# Fitting a minibinder to an Rha family transcriptional regulator

How does a small protein grip a surface that mixes long, charged side chains with patches of hydrocarbon? This site, on an Rha family transcriptional regulator from Oscillospiraceae, spreads arginines, lysines and a glutamate among prolines, tyrosines and a methionine, across both helices and strands. A binder has to cover the greasy parts without stranding the charges away from water.

The target sequence: MYELKLTEHRGQIVADSRDVARAIGKEHRNLMRSISTYYKHLSQLKIERAKFFIPATYIDDQGKERPCYYLTHMGCDMVANKMTGERGTLFTAAYVTRFHEMEAELTKRRELRAEGKPQRRSLTDMIRDNPEANRWDYKLYTDLAYKAAFGKTAAQIRKERAPGSKRHAVDLLTADELTAYQKQENAVASLYAVGVDYEAMKAVLLTERTK

The starting design, a 94-residue minibinder: DAEVDWSDVNEVGSSILVILEFRGRNYYAIVRPNGDVILYDDNYDDFDYPEDDLDDFDEDEFVYELPGVPPRDIRRVVRIVVRIVREYRRRRRQ

Predicted complex (target, then binder):
């Protein structure tokens, strides 16, 4: 009996349509046609389609990006409901068992994560502790957070809001602005902690602002 | 567009996946980060359409690249997809 491979996608347990097609003995393109029909009908009935099928892509053996779906538990139920005979029974037994196992594992993992919350280090601390950091890195990464939040550097904010003042830019922000800044600083810190270089980080954080 | 009965836009990694119906046929269009468009029809056949060729495509100068799909339909679908994605990105930035 073919074991159905399940993965986690944004906190939800899903089966890749390629794996489902293999498990039910169907060519992937034929399964894609069936799911495309279900997906369109769910939209026409104004049913939340992501409860069943999540549009996705994969990279094939030749490096080409191709469409697929991630099927939720309900998506697998819908596909199985259209099947008859031994093949439908075997597929249903396979995915029900696997979803049950993975849901239990996901719950256990969430409990462990809540107990062992990752220790958060400030961006400043990480730069200070990095032997490869240069003297401009504090300004560089801090300004990236300001640009991601406001489209302006710290110096530009000071010049606009308090010219000639010795006040820090963060002291010139409203409460809502400070919240927005802190969100971006946390993103920069997270990317820095995993070793993303400045140019890659800039591309991720500033691309939506510059388009 | 008046010729599209239904469409849906999905962010998938760095790409945008557009699912649409045009003249009774369903398409998947993947818009790559570099702007290239990969188009698939109901039979999961594909056509690559580089972004920089969109304005220079001559309908009379032709090679059929999706079996059973007129080249004019391919060009129109790609142009519609590009417009949909550009509008989607504009709304996301605002």

Every structure and binding effect described here is computed, and none is measured. A script chooses the edits, which are always in the binder, and each candidate is built from and compared with the best design so far, called the template.

1. What does Y28W+I38L do to the starting design? Predicted affinity falls. On the binder's third strand, W28 keeps the tyrosine's contacts with target M32, P67 and Y69 and also reaches S36. On the fourth, L38 settles against target E65, which isoleucine only grazes. These modest gains do not explain the decline, and the starting design remains the template.

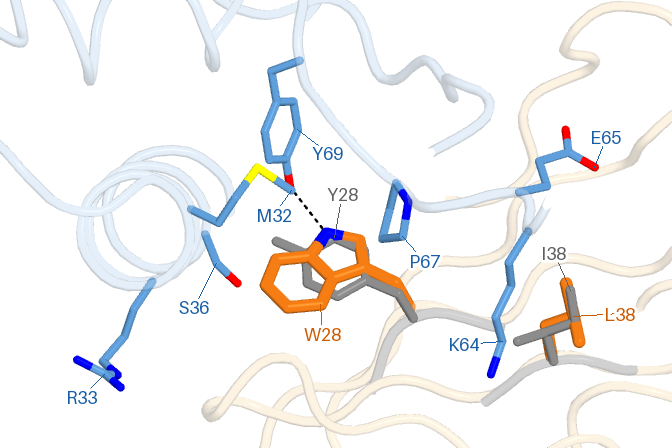
Y28W+I38L near target M32, S36, E65, P67 and Y69, with old side chains in gray, new ones in orange and target residues in blue. In every panel, a dashed line is a polar contact in that particular model; the text counts only contacts that most of the models share.

2. How does D8I+I38D+N43Y+D46E fare? It scores far below the template. On the first strand, D8 forms a salt bridge with target R49 and a hydrogen bond with target Y39, whereas isoleucine can only lean on Y39. The binder's W6 also loses target S43. Y43 gains packing against target R33, while D38 and E46 offer little. The lost polar contacts may matter, but no single edit can be blamed.

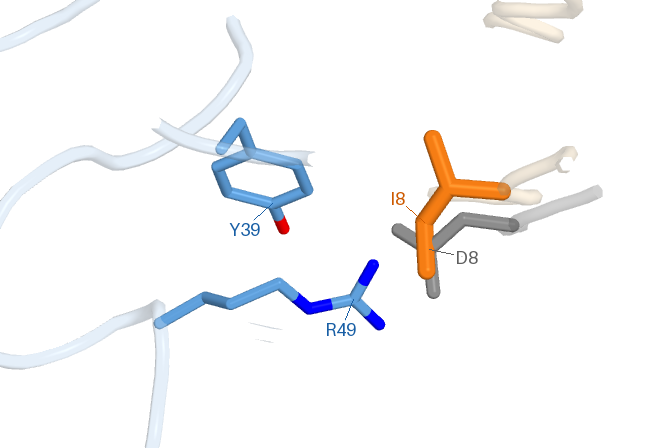
D8I beside target Y39 and R49.

3. What comes of N26W+Y28W+D42E+N43D? Computed binding goes up, and this becomes the template. Where asparagine hardly reaches the target, W26 on the third strand lies across helical residues R33, S36, T37 and K40 and hydrogen-bonds to T37. Its broad ring suits the hydrocarbon stems of arginine and lysine. W28 stays on target M32 and P67, swapping a hydrogen bond to Y69 for one to S36. In the binder's loop, E42 trades a backbone hydrogen bond to target R33 for packing, and D43 pairs with that arginine's charge. W26 is a plausible contributor, though the four edits share the credit.

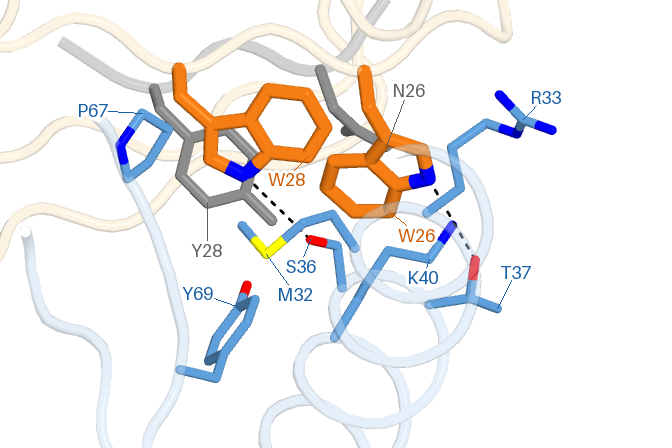
Y28W and N26W with target M32, R33, S36, T37, K40 and P67.

4. Where does R32K+I38L+D46Y+P50D land? It outperforms the template in silico and replaces it. K32 makes a salt bridge with target E65, which the arginine by now scarcely touches, and L38 packs against the same glutamate. On the fifth strand, Y46 exchanges a salt bridge with target K64 for packing and a hydrogen bond, so it can use both stem and tip of the lysine. D50 has no lasting contact, and binder D43 loses its salt bridge. I38L also appears in the first candidate, so its presence alone does not settle an outcome.

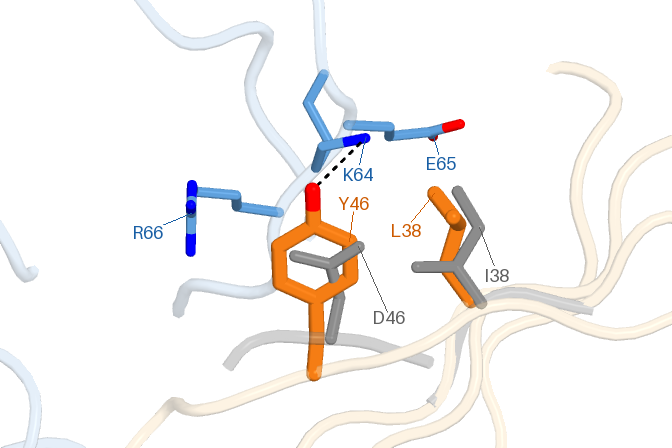
D46Y and I38L beside target K64, E65 and R66.

5. What is the effect of I19V+Y40F+E42W+Y46Q? The predicted effect is strongly negative, and no reliable bound arrangement emerges. In the template, I19 on the second strand rests on target Y39, P55 and Y69, and Y40 on the fourth hydrogen-bonds to the backbone of target E65. Valine is shorter, and phenylalanine has no hydroxyl. The contacts of E42 with target R33 and Y46 with target K64 are also at stake, so the cause stays open.

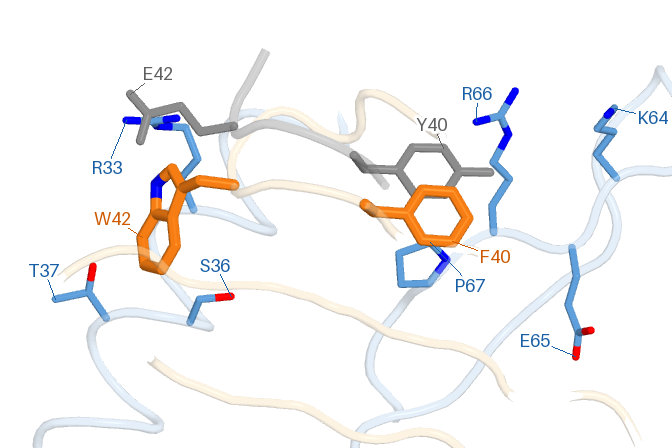
Y40F and E42W with target R33, K64, E65, R66 and P67.

6. How does W28Q+K32L compare? Predicted affinity falls sharply. Q28 keeps target P67 but gives up M32 and the hydrogen bond to S36, and uncharged L32 cannot form a salt bridge with target E65. The binder's W26 and E42 also come away from target R33. New salt bridges from binder D43 and D48 apparently fail to make up for the missing ring and charge.

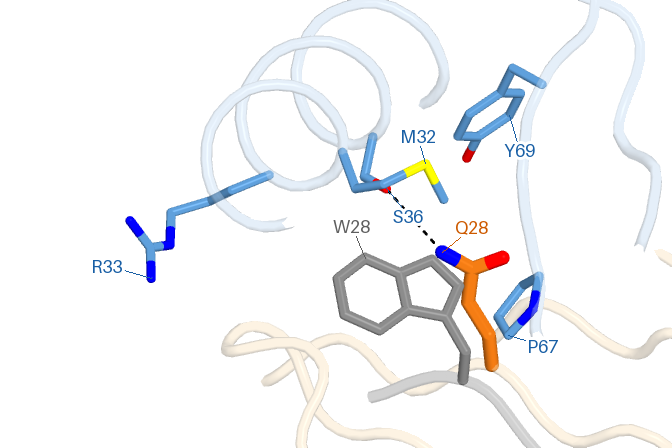
W28Q near target M32, S36, P67 and Y69.

7. What happens with I30L+K32Q+Y40Q+E42L? Computed binding drops a long way, and the binder shifts on the target. I30, on the third strand, spans target T57, E65, R66 and P67, but leucine keeps only E65. Neither Q32 nor Q40 holds a contact, L42 moves from target R33 to S36 and K40, and W6 leaves its usual partners. Loosening several grips on the target's E65 to P67 stretch at once may let the binder slide.

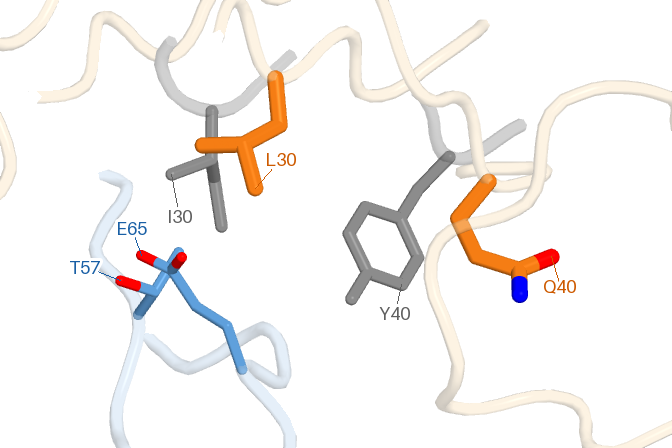
I30L and Y40Q near target T57 and E65, with the old binder laid onto the new pose.

8. What does D36T+Y44D bring? It scores above the template and is carried forward. Binder position 36 has no lasting target contact before or after. On the fifth strand, Y44 touches target R29, M32, R66 and P67 and hydrogen-bonds to the P67 backbone, while D44 keeps only its packing on R29. An acid may suit these arginine-rich surroundings, but the contacts themselves do not account for the gain, and the two edits are not tested apart.

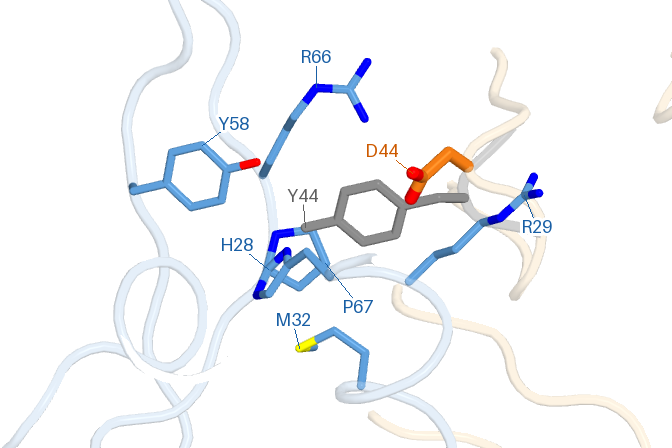
Y44D with target R29, M32, R66 and P67.

9. And what of W6V+V12Y+E21D+Y40Q? This candidate underperforms in silico. On the first strand, Y12 keeps valine's packing on target A56 and T57 and adds a hydrogen bond to Y70. However, V6 loses the tryptophan's hold on target Y39, K40 and S43, and D21 loses the salt bridge to K40. Q40 hydrogen-bonds to target R66 but lets go of K64 and the E65 backbone. The losses seem to outweigh the additions.

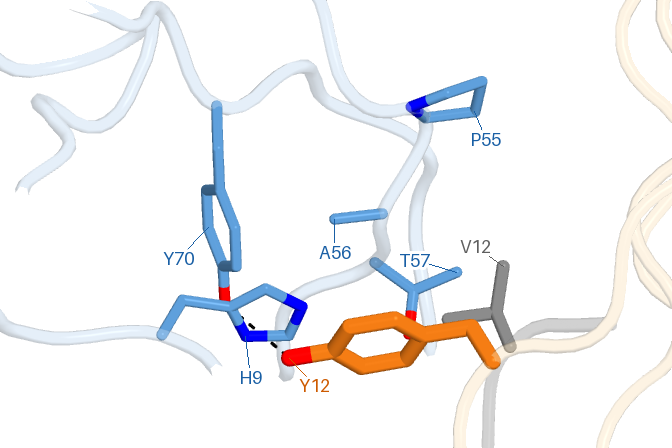
V12Y with target A56, T57 and Y70.

10. How does W6S+V12L+L17V+D44Q turn out? Predicted affinity falls steeply. S6 touches only target K40, leaving Y39 and S43 without the large ring that lay against them. On the second strand, V17 no longer reaches target P55. L12 keeps valine's partners, and Q44 merely brushes target R29 and R66. Smaller side chains at 6 and 17 plausibly leave the interface underpacked.

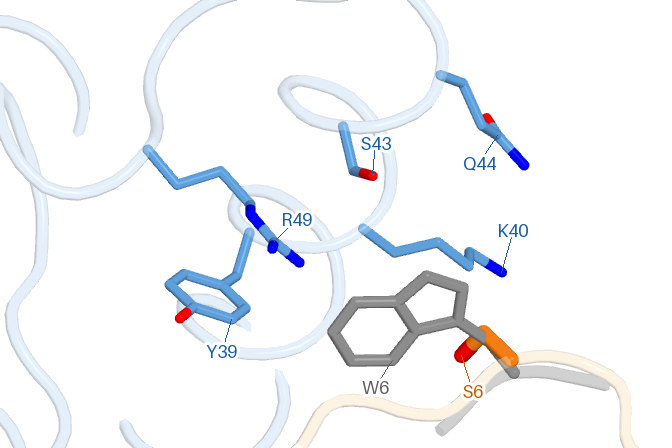
W6S near target Y39, K40, S43 and R49.

11. What follows from I30R+E42L? The candidate scores far below the template, with no dependable model of the complex. Arginine puts a long, positive side chain where isoleucine fits compactly against target T57, E65, R66 and P67, and it could crowd or repel R66. Leucine meanwhile removes an acid beside target R33. Either edit could be responsible.

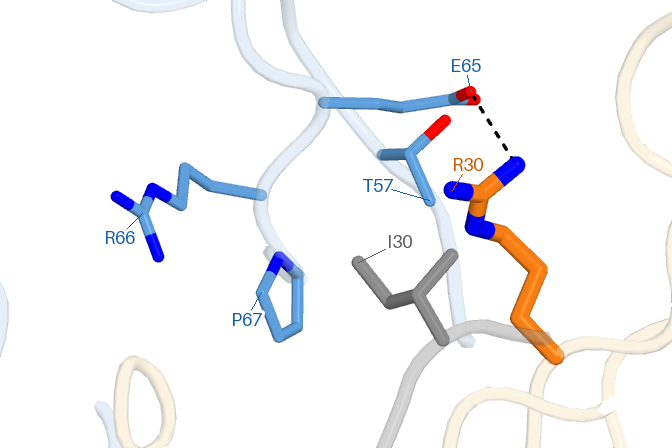
I30R with target T57, E65, R66 and P67.

12. Does E21A+Y40W change the picture? Computed binding stays about level, and the template is kept. W40 preserves the packing on target K64, R66 and P67, and its ring NH can take over the hydroxyl's hydrogen bond to the E65 backbone. A21, on the second strand, gives up the salt bridge to target K40, while binder D44 gains one with R66. Both edits seem tolerated, although a gain could be masking a loss.

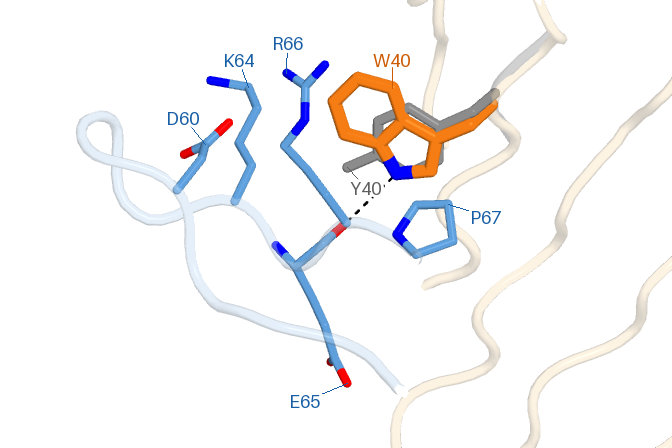
Y40W with target K64, E65, R66 and P67.

13. What does D8S+E21D do? The predicted effect is roughly neutral, so the template stands. S8 loses target Y39 and replaces the salt bridge to R49 with a hydrogen bond. D21, though shorter than glutamate, still pairs with target K40 here. A small polar partner for R49 may be enough, which would fit the poor showing of the earlier candidate carrying D8I.

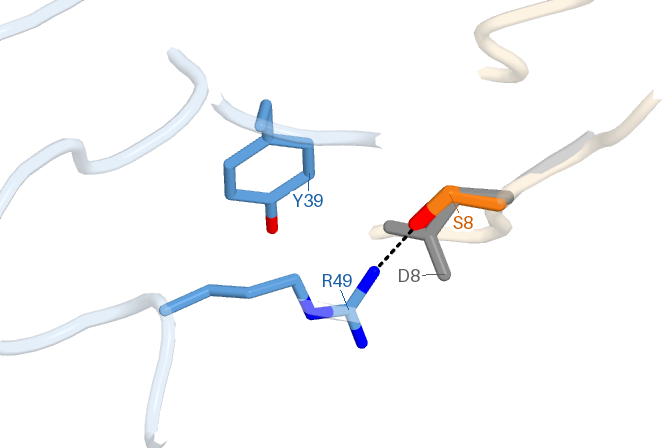
D8S beside target Y39 and R49.

14. Where does N10W+V12L+S15Y+L17Y end up? It underperforms by a wide margin in silico. W10 stays on target P55 but loses asparagine's hydrogen bond to Y39, and L12 loses target T57. Y15 keeps serine's hydrogen bond to target E65, and Y17 spreads from P55 onto T57 and P67. Yet the binder's I30 comes off P67 and its L38 off E65, suggesting that added bulk on the first two strands displaces existing packing.

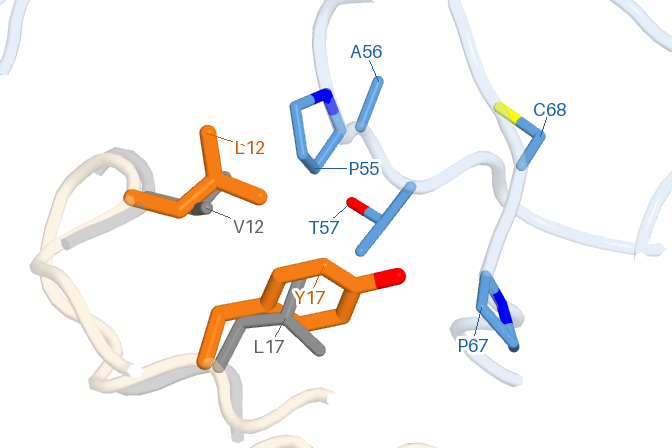
L17Y and V12L near target P55, A56, T57 and P67, with the old binder laid onto the new pose.

15. What is the result of L17A+E42H+D44E+Y46W? Computed binding goes down markedly, and the binder sits differently. H42 leaves target R33 for S36, Y39 and Y69, W46 leaves K64 for R29, and E44 only skims R33. A17 still touches target P55, but binder W6 loses Y39, K40 and S43. The new contacts appear to be a poor trade for the old ones.

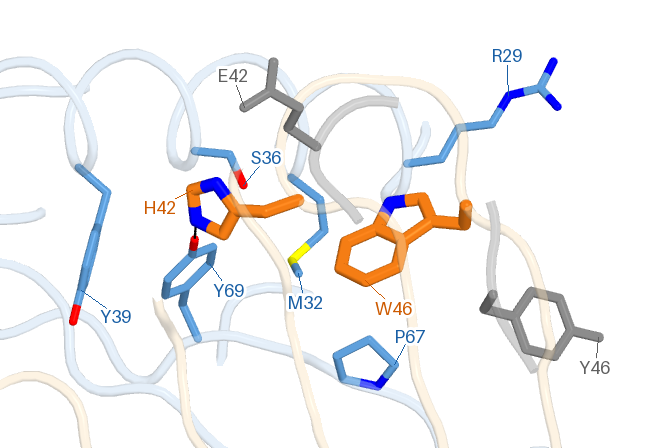
E42H and Y46W near target R29, S36, Y39 and Y69, with the old binder laid onto the new pose.

16. How does D8T+N10M+W26S+Y40L perform? The predicted effect is heavily negative, and the binder finds no convincing placement. Serine removes the ring lying along target R33, S36, T37 and K40. Leucine at 40 has no side-chain donor for the target E65 backbone, and the edits at 8 and 10 alter the residues that hydrogen-bond to target Y39. Too much changes to single out a cause.

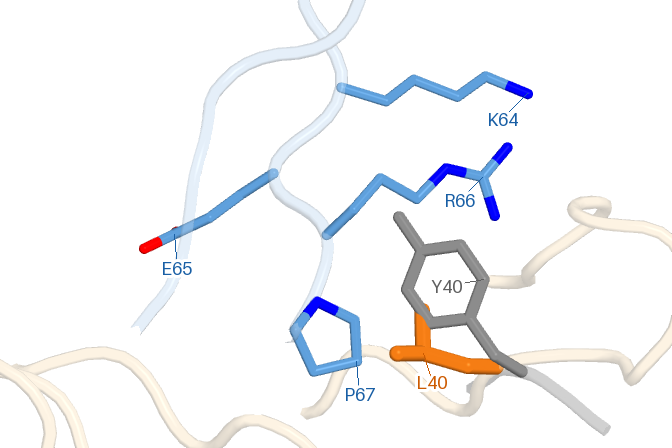
Y40L with target K64, E65, R66 and P67.

17. What about W6H+E21Q+Y40R+E42D? It scores far below the template. R40 keeps the hydrogen bond to the target E65 backbone but brings its positive charge close to target R66, where repulsion is likely. H6 holds only target K40, losing Y39 and S43. Q21 hydrogen-bonds to that lysine and D42 gains a salt bridge with target R33, apparently too little to compensate.

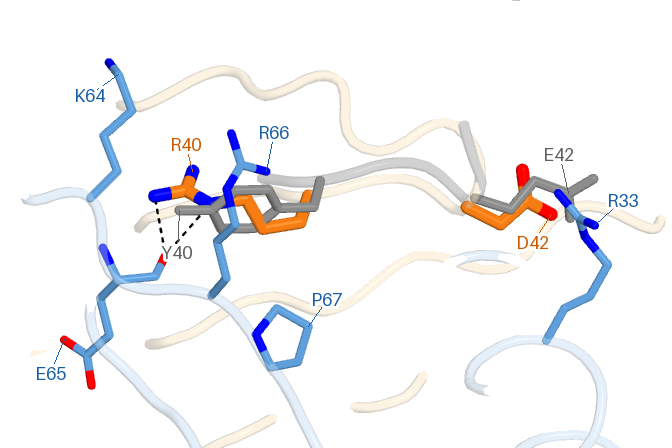
Y40R and E42D with target R33, E65, R66 and P67.

The best design overall is candidate 8, which carries N26W+Y28W+R32K+D36T+I38L+D42E+N43D+Y44D+D46Y+P50D. It scores far above the starting design, and its interface is modelled with confidence.

Its sequence: DAEVDWSDVNEVGSSILVILEFRGRWYWAIVKPNGTVLLYDEDDDYFDYDEDDLDDFDEDEFVYELPGVPPRDIRRVVRIVVRIVREYRRRRRQ

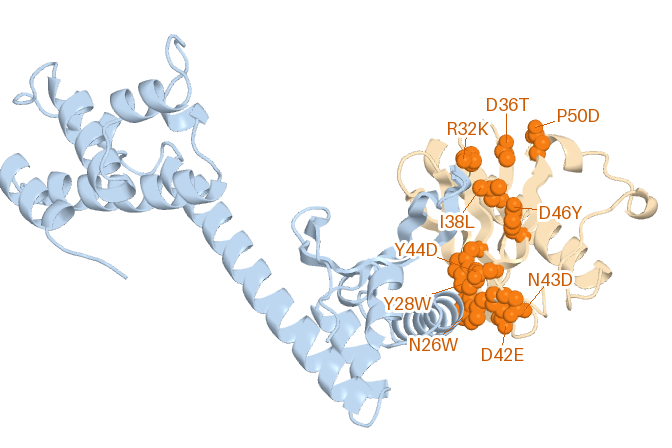
The whole final complex, with the target in pale blue, the binder in pale orange and side chains that differ from the start as orange spheres.

So what does this target want? Edits always come in groups, so the lessons for single positions are inferences. The predictions favor large aromatic rings against the target's helical face: binder W6 on Y39, K40 and S43, W26 along R33 to K40, and W28 between M32 and P67. On the target's strands, they favor the fitted aliphatic side chains of binder V12, L17, I19 and I30. Binder position 40 suits an aromatic that can donate a hydrogen bond to the target E65 backbone, either tyrosine or tryptophan, with L38 and Y46 nearby covering target K64 and E65.

Among the binder's polar positions, the predictions favor aspartate or serine at 8 facing target R49, N10 for target Y39, S15 for target E65, and acids at 42 and 44 near target R33 and R29. Position 21 looks forgiving. They disfavor shrinking the tryptophans, crowding the first two strands with new rings, and placing arginine at binder position 30 or 40, beside target R66.